# Replacing side chains in a minibinder against a DNA polymerase beta domain

A leucine on one of the target's helices stands out at this site, surrounded by hydrophobic side chains from several helices of the starting binder. The target is the DNA polymerase beta domain region of a Pseudanabaena protein, and the binder is a 75-residue helical minibinder. All structures and binding effects described here are computed, and none is measured.

Target sequence: MKPLTIEIPESLQQKLIEIANQSNVTVESFILGILDRAAEVPNHSIGTPLKTLIEIQNILTELKPELTDKYHVNQLGIFGSYARGDYNSASDIDILVEYAQKPSLFDLIELQQYLSDRLQMKVDLVTKDGLKPQIKEKILAEVIYL

Starting design: SERALRIFLEFMRRLRDAALEGRISEEEFRRAMDEQFERILRENPDIDEQELFRLLYDNRGALRFIEEIVRILRQ

Here is the predicted structure of the unmutated complex.
Amino acid sequence: MKPLTIEIPESLQQKLIEIANQSNVTVESFILGILDRAAEVPNHSIGTPLKTLIEIQNILTELKPELTDKYHVNQLGIFGSYARGDYNSASDIDILVEYAQKPSLFDLIELQQYLSDRLQMKVDLVTKDGLKPQIKEKILAEVIYL
Amino acid sequence: SERALRIFLEFMRRLRDAALEGRISEEEFRRAMDEQFERILRENPDIDEQELFRLLYDNRGALRFIEEIVRILRQ
């Protein structure tokens, strides 16, 4: 069997080298580790590629009528690693939510579960009013509203 | 904190007993949970709302316990 060869874009190569150096491993060992973990997925449906920011935006945009009508969501935004573009397959998705009126505990639990199920990802749901003052300015500067 | 989560779990155990005995409705359960959430925040000013919410939804046991009680109440 001949070896598989792929070309990696220079910008991605630089990022992979930097990450591997931070972890004190060779870039080859780091890449093989990623590929080995990806190959360990036992379910045929789990072989699906990592969802991109655009795919997540499309899903959430399709959900907006129900989010407004059933879940009383006034505004929704993506922040964190997905908004910055530094996400990976293990990343949670950080979602900022604004309600039309103060949500109950169960409103928050139900929305978190609904979004997690529809995205097939762990959702870290944060209310705008629940943002700590120390990080609020940073998060609001990076958030991508839908 | 672990103390806040333990307080919630003990409270939920009492609500499950009440649900099994037919003493509360689902609406009463939801209201009681909201009131306990607010009480913990009021009595523990070091814990903010987002932190306490994460303690509940990141804990698989707590979420499964809530789902169990709702299931009982819908029978």

That leucine is the target's Leu105, met by binder Phe8, Met33, Phe37, Phe53 and Leu56. Its neighbor Phe106 lies against binder Phe29, Arg30, Met33 and Ile66. Around this patch, binder Arg30, Glu38, Asp48, Arg54 and Asp58 form salt bridges with target Glu110, Lys102, Lys132, Asp124 and Lys122, respectively.

Each variant is made from the running best and compared with it. Replacements always refer to binder positions.

## D48S and E49P

With D48S and E49P together, computed binding goes up. Binder Asp48, in the loop before helix 3, has a salt bridge to target Lys132. Serine gives up that charge pair but stays against the lysine and hydrogen-bonds to the backbone of target Gly130. At the start of helix 3, Glu49 only grazes target Lys102, whereas proline rests on Gly130.

Nearby, the backbone of binder Asp46 gains a hydrogen bond to Lys132, and binder Gln50 gains bonds to the target backbone at Thr127 and Gly130. Serine often caps a helix and proline suits a first turn, so the pair may seat this corner more closely, though neither can be credited alone. Both are carried forward into the running best.

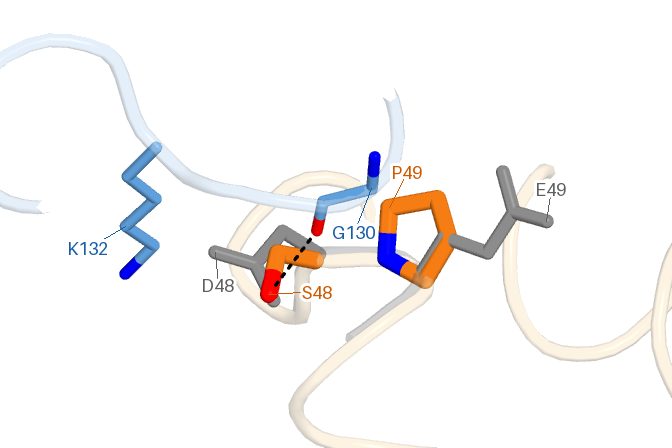
D48S and E49P beside target Gly130 and Lys132, with the old binder laid onto the new pose, old side chains in gray, new ones in orange and target residues in blue. Here and below, any dashes link polar atoms that lie close in one sampled model; only those that persist from model to model count as bonds in the text.

## Y57H and I66V

The variant with Y57H and I66V scores far below the running best. Tyr57, on binder helix 3, leans on target Gln112, while the smaller histidine only brushes Gln112 and the stretch from Lys122 to Asp124. On helix 4, valine keeps the isoleucine's contact with target Phe106.

The binder moves, picking up some contacts around Phe106 and Ile109 but losing the salt bridge from its Glu38 to target Lys102. Reduced bulk at either position could be responsible.

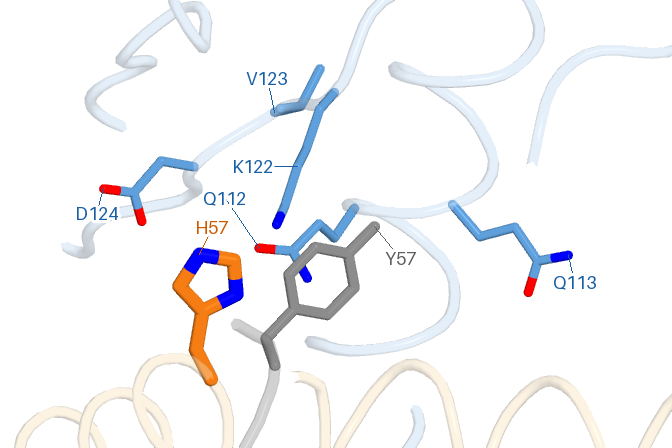
Y57H with target Gln112, Gln113, Lys122, Val123 and Asp124.

## D34L

D34L is strongly disfavored by the calculation. Asp34, on binder helix 2, sits against target Ser104 and accepts a hydrogen bond from the backbone of Leu105. With leucine, no reliable binding arrangement emerges. Exposed backbone NH groups at the start of a helix are natural partners for aspartate, and leucine would probably cover this one without satisfying it.

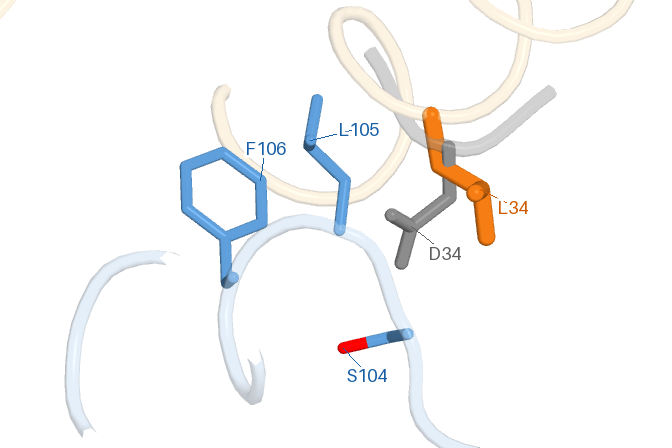
D34L with target Ser104, Leu105 and Phe106.

## L56N

Computed binding falls sharply with L56N. Leu56, on binder helix 3, is part of the hydrophobic wall around target Leu105, and the asparagine variant cannot be placed on the target with confidence. The likely cost is a polar amide in a greasy pocket that offers little to hydrogen-bond with.

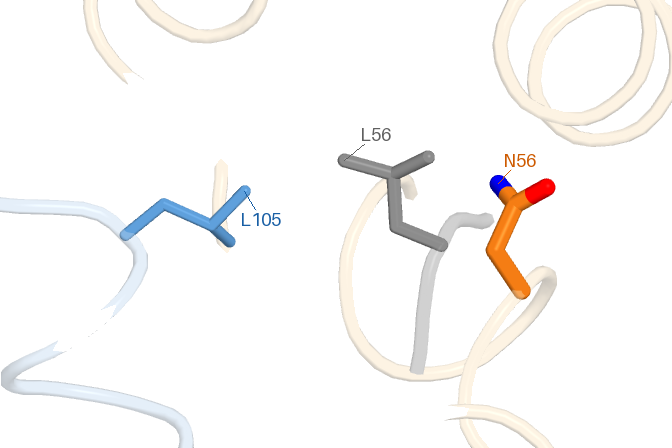
L56N with target Leu105.

## R60H

R60H scores about level with the running best. Arg60, on binder helix 4, has no lasting contact with the target, and histidine makes only glancing contact with the target's Phe30 and Arg37. The position appears peripheral, and the running best keeps its arginine.

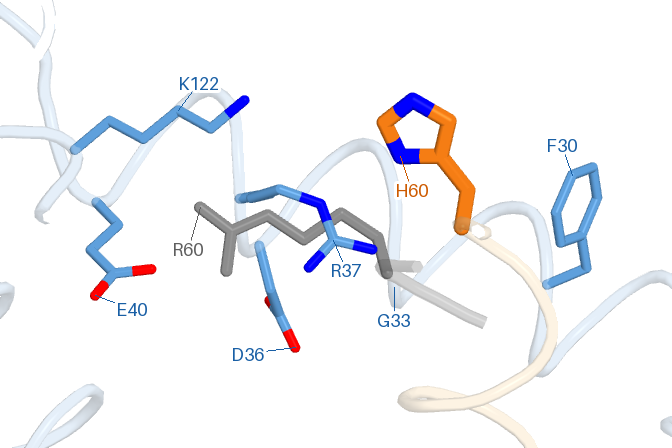
R60H with target Phe30, Gly33, Asp36, Arg37, Glu40 and Lys122.

## L9N

The calculation heavily disfavors L9N. Neither leucine nor asparagine at this position on binder helix 1 holds a contact with the target, yet the binder settles differently. Its Asp34 leaves target Ser104, and its Asp46 and Ser48 let go of Lys132, despite new contacts at Phe106 and Ile109. The effect looks indirect, perhaps because leucine supports the binder's own fold better than asparagine does.

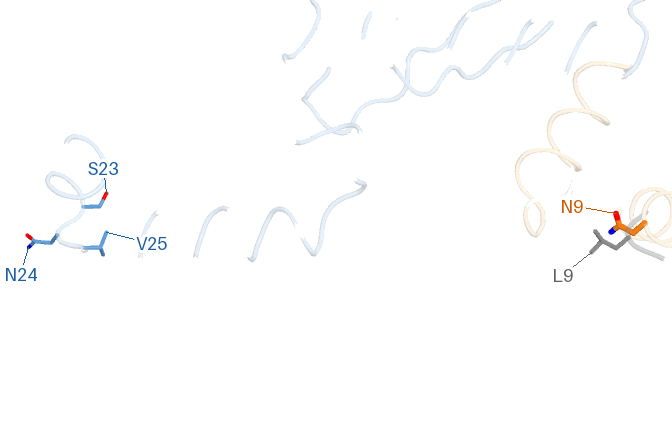
L9N with target Ser23, Asn24 and Val25.

## P49H

Under P49H, computed binding goes down. Proline at the head of binder helix 3 rests on target Gly130. Histidine reaches instead to target Lys102, Pro103 and Leu108, and hydrogen-bonds to the Pro103 backbone.

Meanwhile, binder Asp46 and Ser48 lose their hold on Lys132, and binder Gln50 loses its backbone bond with Gly130. The compact proline seems worth more for positioning its neighbors than histidine is for its wider reach.

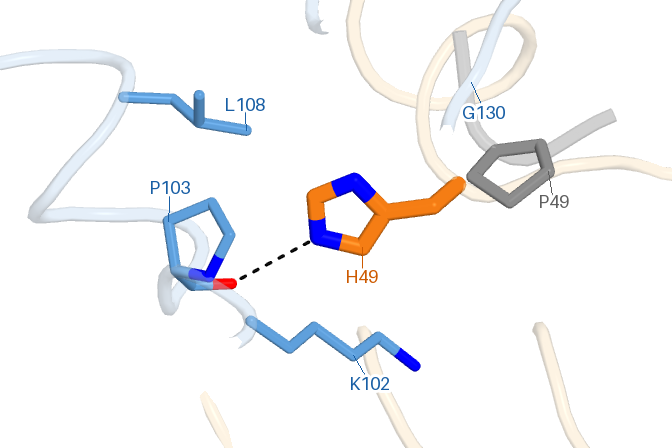
P49H with target Lys102, Pro103, Leu108 and Gly130.

## E51M

E51M scores well below the running best, by a wide margin. Glu51, on binder helix 3, forms a salt bridge with target Lys132, which the uncharged methionine merely skims. The Asp46 bond to that lysine also disappears, as do the contacts of binder Pro49 and the Gln50 backbone with target Gly130. The charge pair plausibly helps hold this whole corner in place.

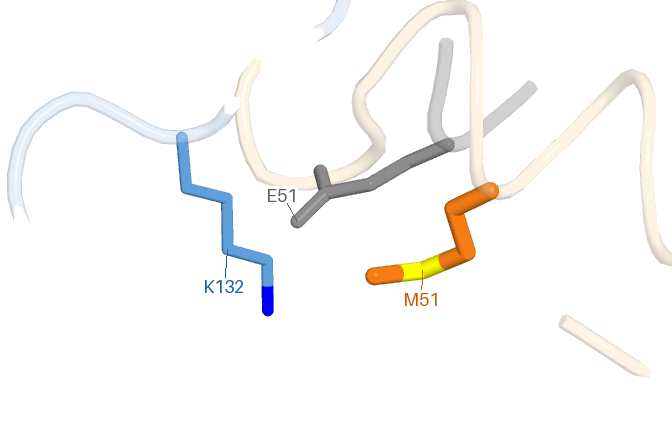
E51M with target Lys132.

## R64S and F65S

Combining R64S and F65S sends computed binding steeply down. Both positions are on binder helix 4, and neither engages the target consistently before or after. The binder nevertheless repositions, losing hydrogen bonds to target Thr127, Gly130 and Lys132. Serine is a poorer helix former and phenylalanine may brace the bundle, so a less stable fold is one possible explanation.

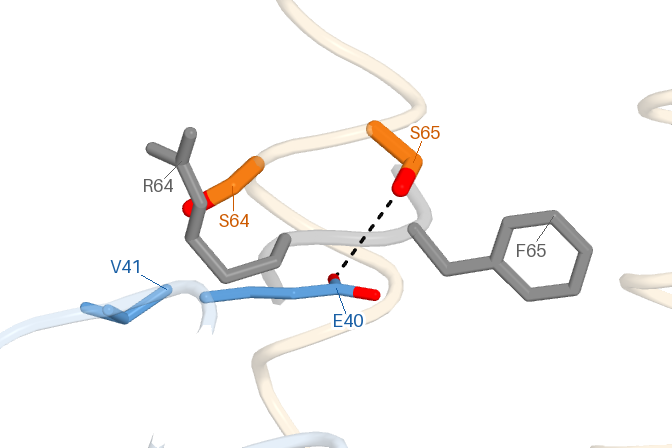
R64S and F65S with target Glu40 and Val41, the old binder laid onto the new pose.

## F37L

F37L is disfavored by the calculation, and the drop is large. Phe37, on binder helix 2, presses against target Leu105, and with leucine the model finds no convincing complex. Because leucine is also hydrophobic, the result suggests that the size or flat shape of the ring matters here.

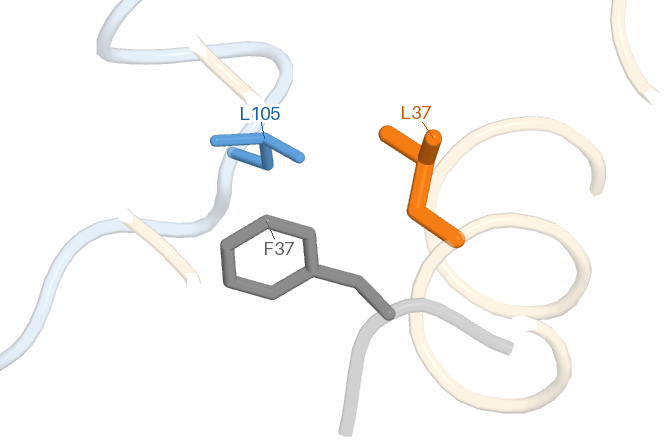
F37L with target Leu105.

## L9I and R13E

Together, L9I and R13E score far below the running best. These helix 1 positions have no persistent target contacts with either set of side chains. The binder shifts, so that its Met33 comes off target Leu105 and its Asp34 off Ser104. Isoleucine changes shape while staying hydrophobic, and glutamate reverses a charge. Either could disturb the bundle, and the contacts do not say which.

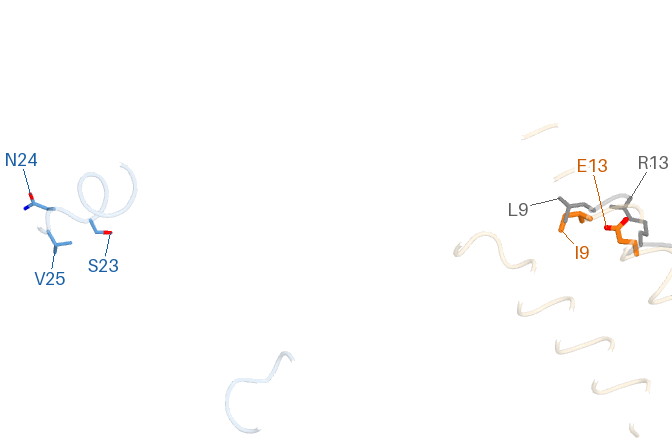
L9I and R13E with target Ser23, Asn24 and Val25.

## R54H and E67N

Computed binding goes down markedly with R54H and E67N. Arg54, on binder helix 3, has a salt bridge to Asp124 on the target's strand. Histidine, shorter and mostly uncharged, only brushes Asp124, Leu125 and Val126. On helix 4, Asn67 hydrogen-bonds to target Gln113, which Glu67 scarcely reaches in the running best.

Contacts with target Ser104 and Lys132 are lost as well. The broken salt bridge is the more obvious suspect, but the two replacements are not tested separately.

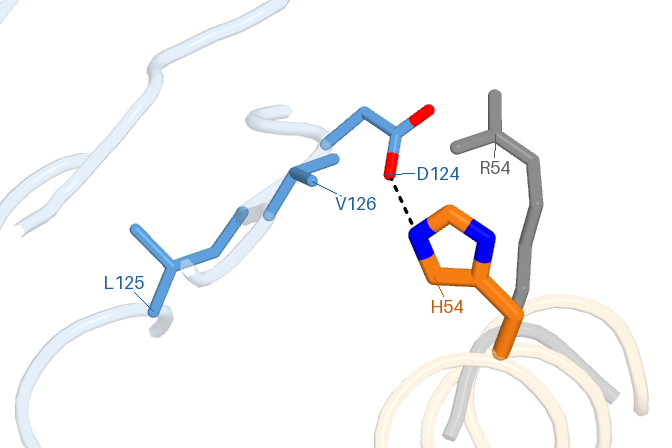
R54H with target Asp124, Leu125 and Val126.

## R13W

The calculation strongly disfavors R13W. Like the arginine, tryptophan on binder helix 1 finds no regular partner on the target. The binder sits differently, with its Tyr57 meeting target Lys122 and Val123, while its Met33 leaves Leu105 and its Pro49 leaves Gly130. No direct contact explains the result, though both variants that remove Arg13 fare badly.

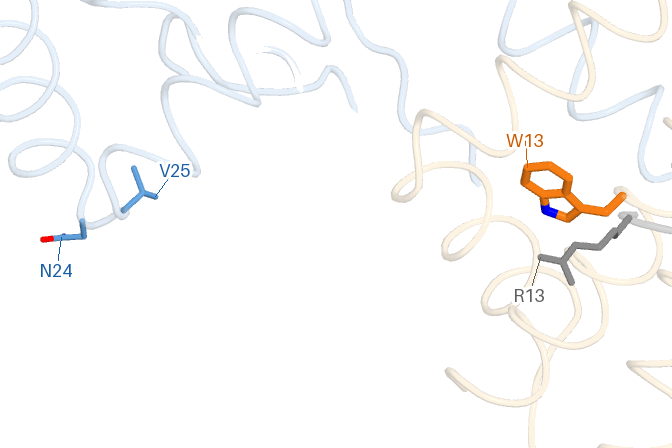
R13W with target Asn24 and Val25.

## F29W and Q50Y

With F29W and Q50Y, the variant scores far below the running best. Phe29, on binder helix 2, lies against target Phe106. Gln50, on helix 3, hydrogen-bonds to target Leu125, Thr127 and Gly130 and nestles against Val126 and Leu131.

No dependable complex is predicted after the change. Tyrosine is unlikely to reproduce the bonds of a glutamine amide, and tryptophan may crowd Phe106, so either replacement could account for the loss.

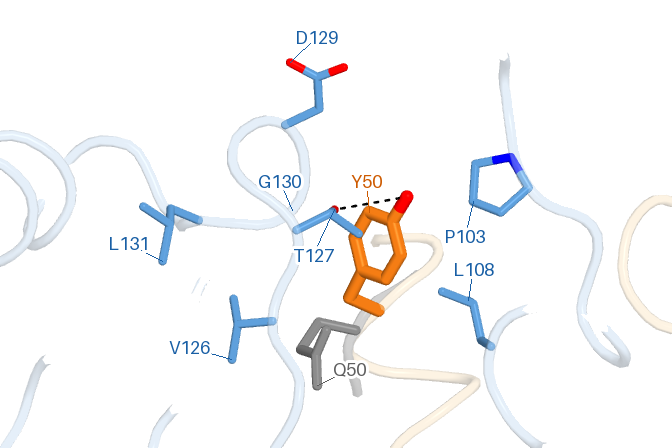
Q50Y with target Pro103, Leu108, Val126, Thr127, Asp129, Gly130 and Leu131.

## R60E

R60E brings computed binding down. Glutamate on binder helix 4 stays as detached from the target as arginine does. Binder Glu67 gains a hydrogen bond to target Gln113, but contacts at Gly130 and Lys132 drop away. Since histidine is tolerated here, the added negative charge may matter more than the missing arginine, although no direct contact shows why.

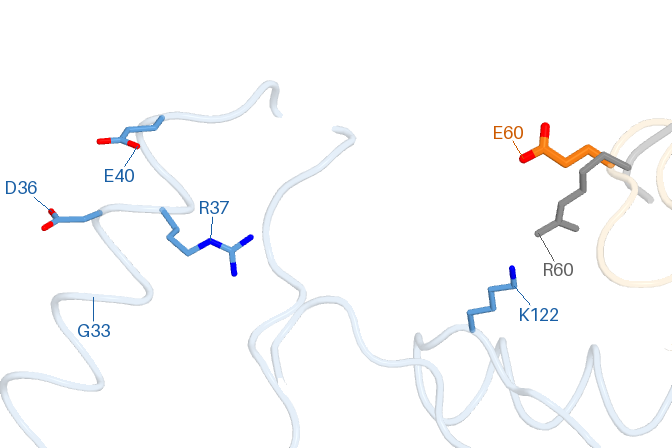
R60E with target Gly33, Asp36, Arg37, Glu40 and Lys122.

## L63M

L63M is favored by the calculation. Leu63, on binder helix 4, makes no sustained contact with the target, whereas methionine reaches target Ile109. Binder Tyr57 now also lies against Ile109 and Gln113, and binder Arg54 gains a hydrogen bond to Gln112.

The longer, flexible side chain probably fills the edge of the hydrophobic patch without forcing the binder to move. The replacement is carried forward into the running best.

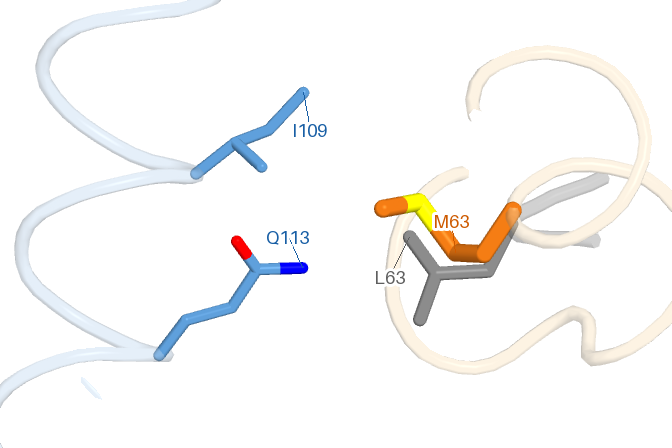
L63M with target Ile109 and Gln113.

## The resulting design

The best design overall carries D48S, E49P and L63M. Its computed binding is far above that of the starting design, and its interface is predicted with confidence.

Final design: SERALRIFLEFMRRLRDAALEGRISEEEFRRAMDEQFERILRENPDISPQELFRLLYDNRGAMRFIEEIVRILRQ

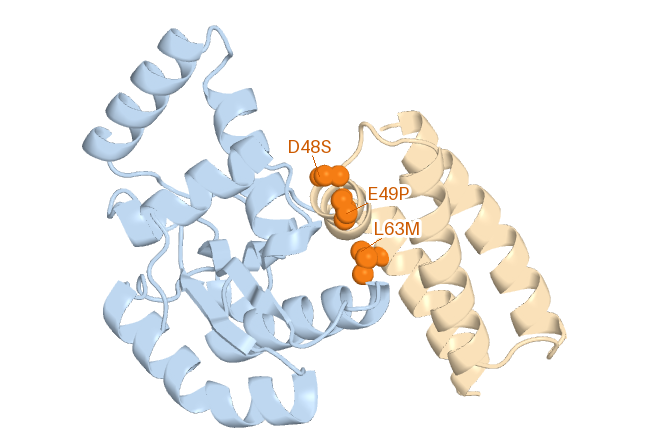
The whole final complex, with the target in pale blue, the binder in pale orange and the side chains that differ from the start as orange spheres.

## What this target wants from a binder

The predictions favor a closely fitted hydrophobic surface over target Leu105, Phe106 and Ile109. Single replacements support an aromatic ring at binder position 37, a nonpolar side chain at 56 and methionine at 63. Binder Phe29, Met33, Phe53, Tyr57 and Ile66 complete that surface, although their individual contributions are not isolated.

Around it, the calculation favors precise polar partners. Binder Asp34 meets the backbone of target Leu105, Glu51 pairs with target Lys132, and Arg54 pairs with target Asp124. The compact Ser48 and Pro49 sit at target Gly130, beside a Gln50 that hydrogen-bonds along the target backbone.

The predictions argue against shrinking the side chains around Leu105 or making them polar, against hydrophobic stand-ins for Asp34 or Glu51, and against histidine at 49 or glutamate at 60. Binder positions 9 and 13, and the pair 64 and 65, are also best left as they are, since computed binding can depend heavily on residues with no lasting contact to the target.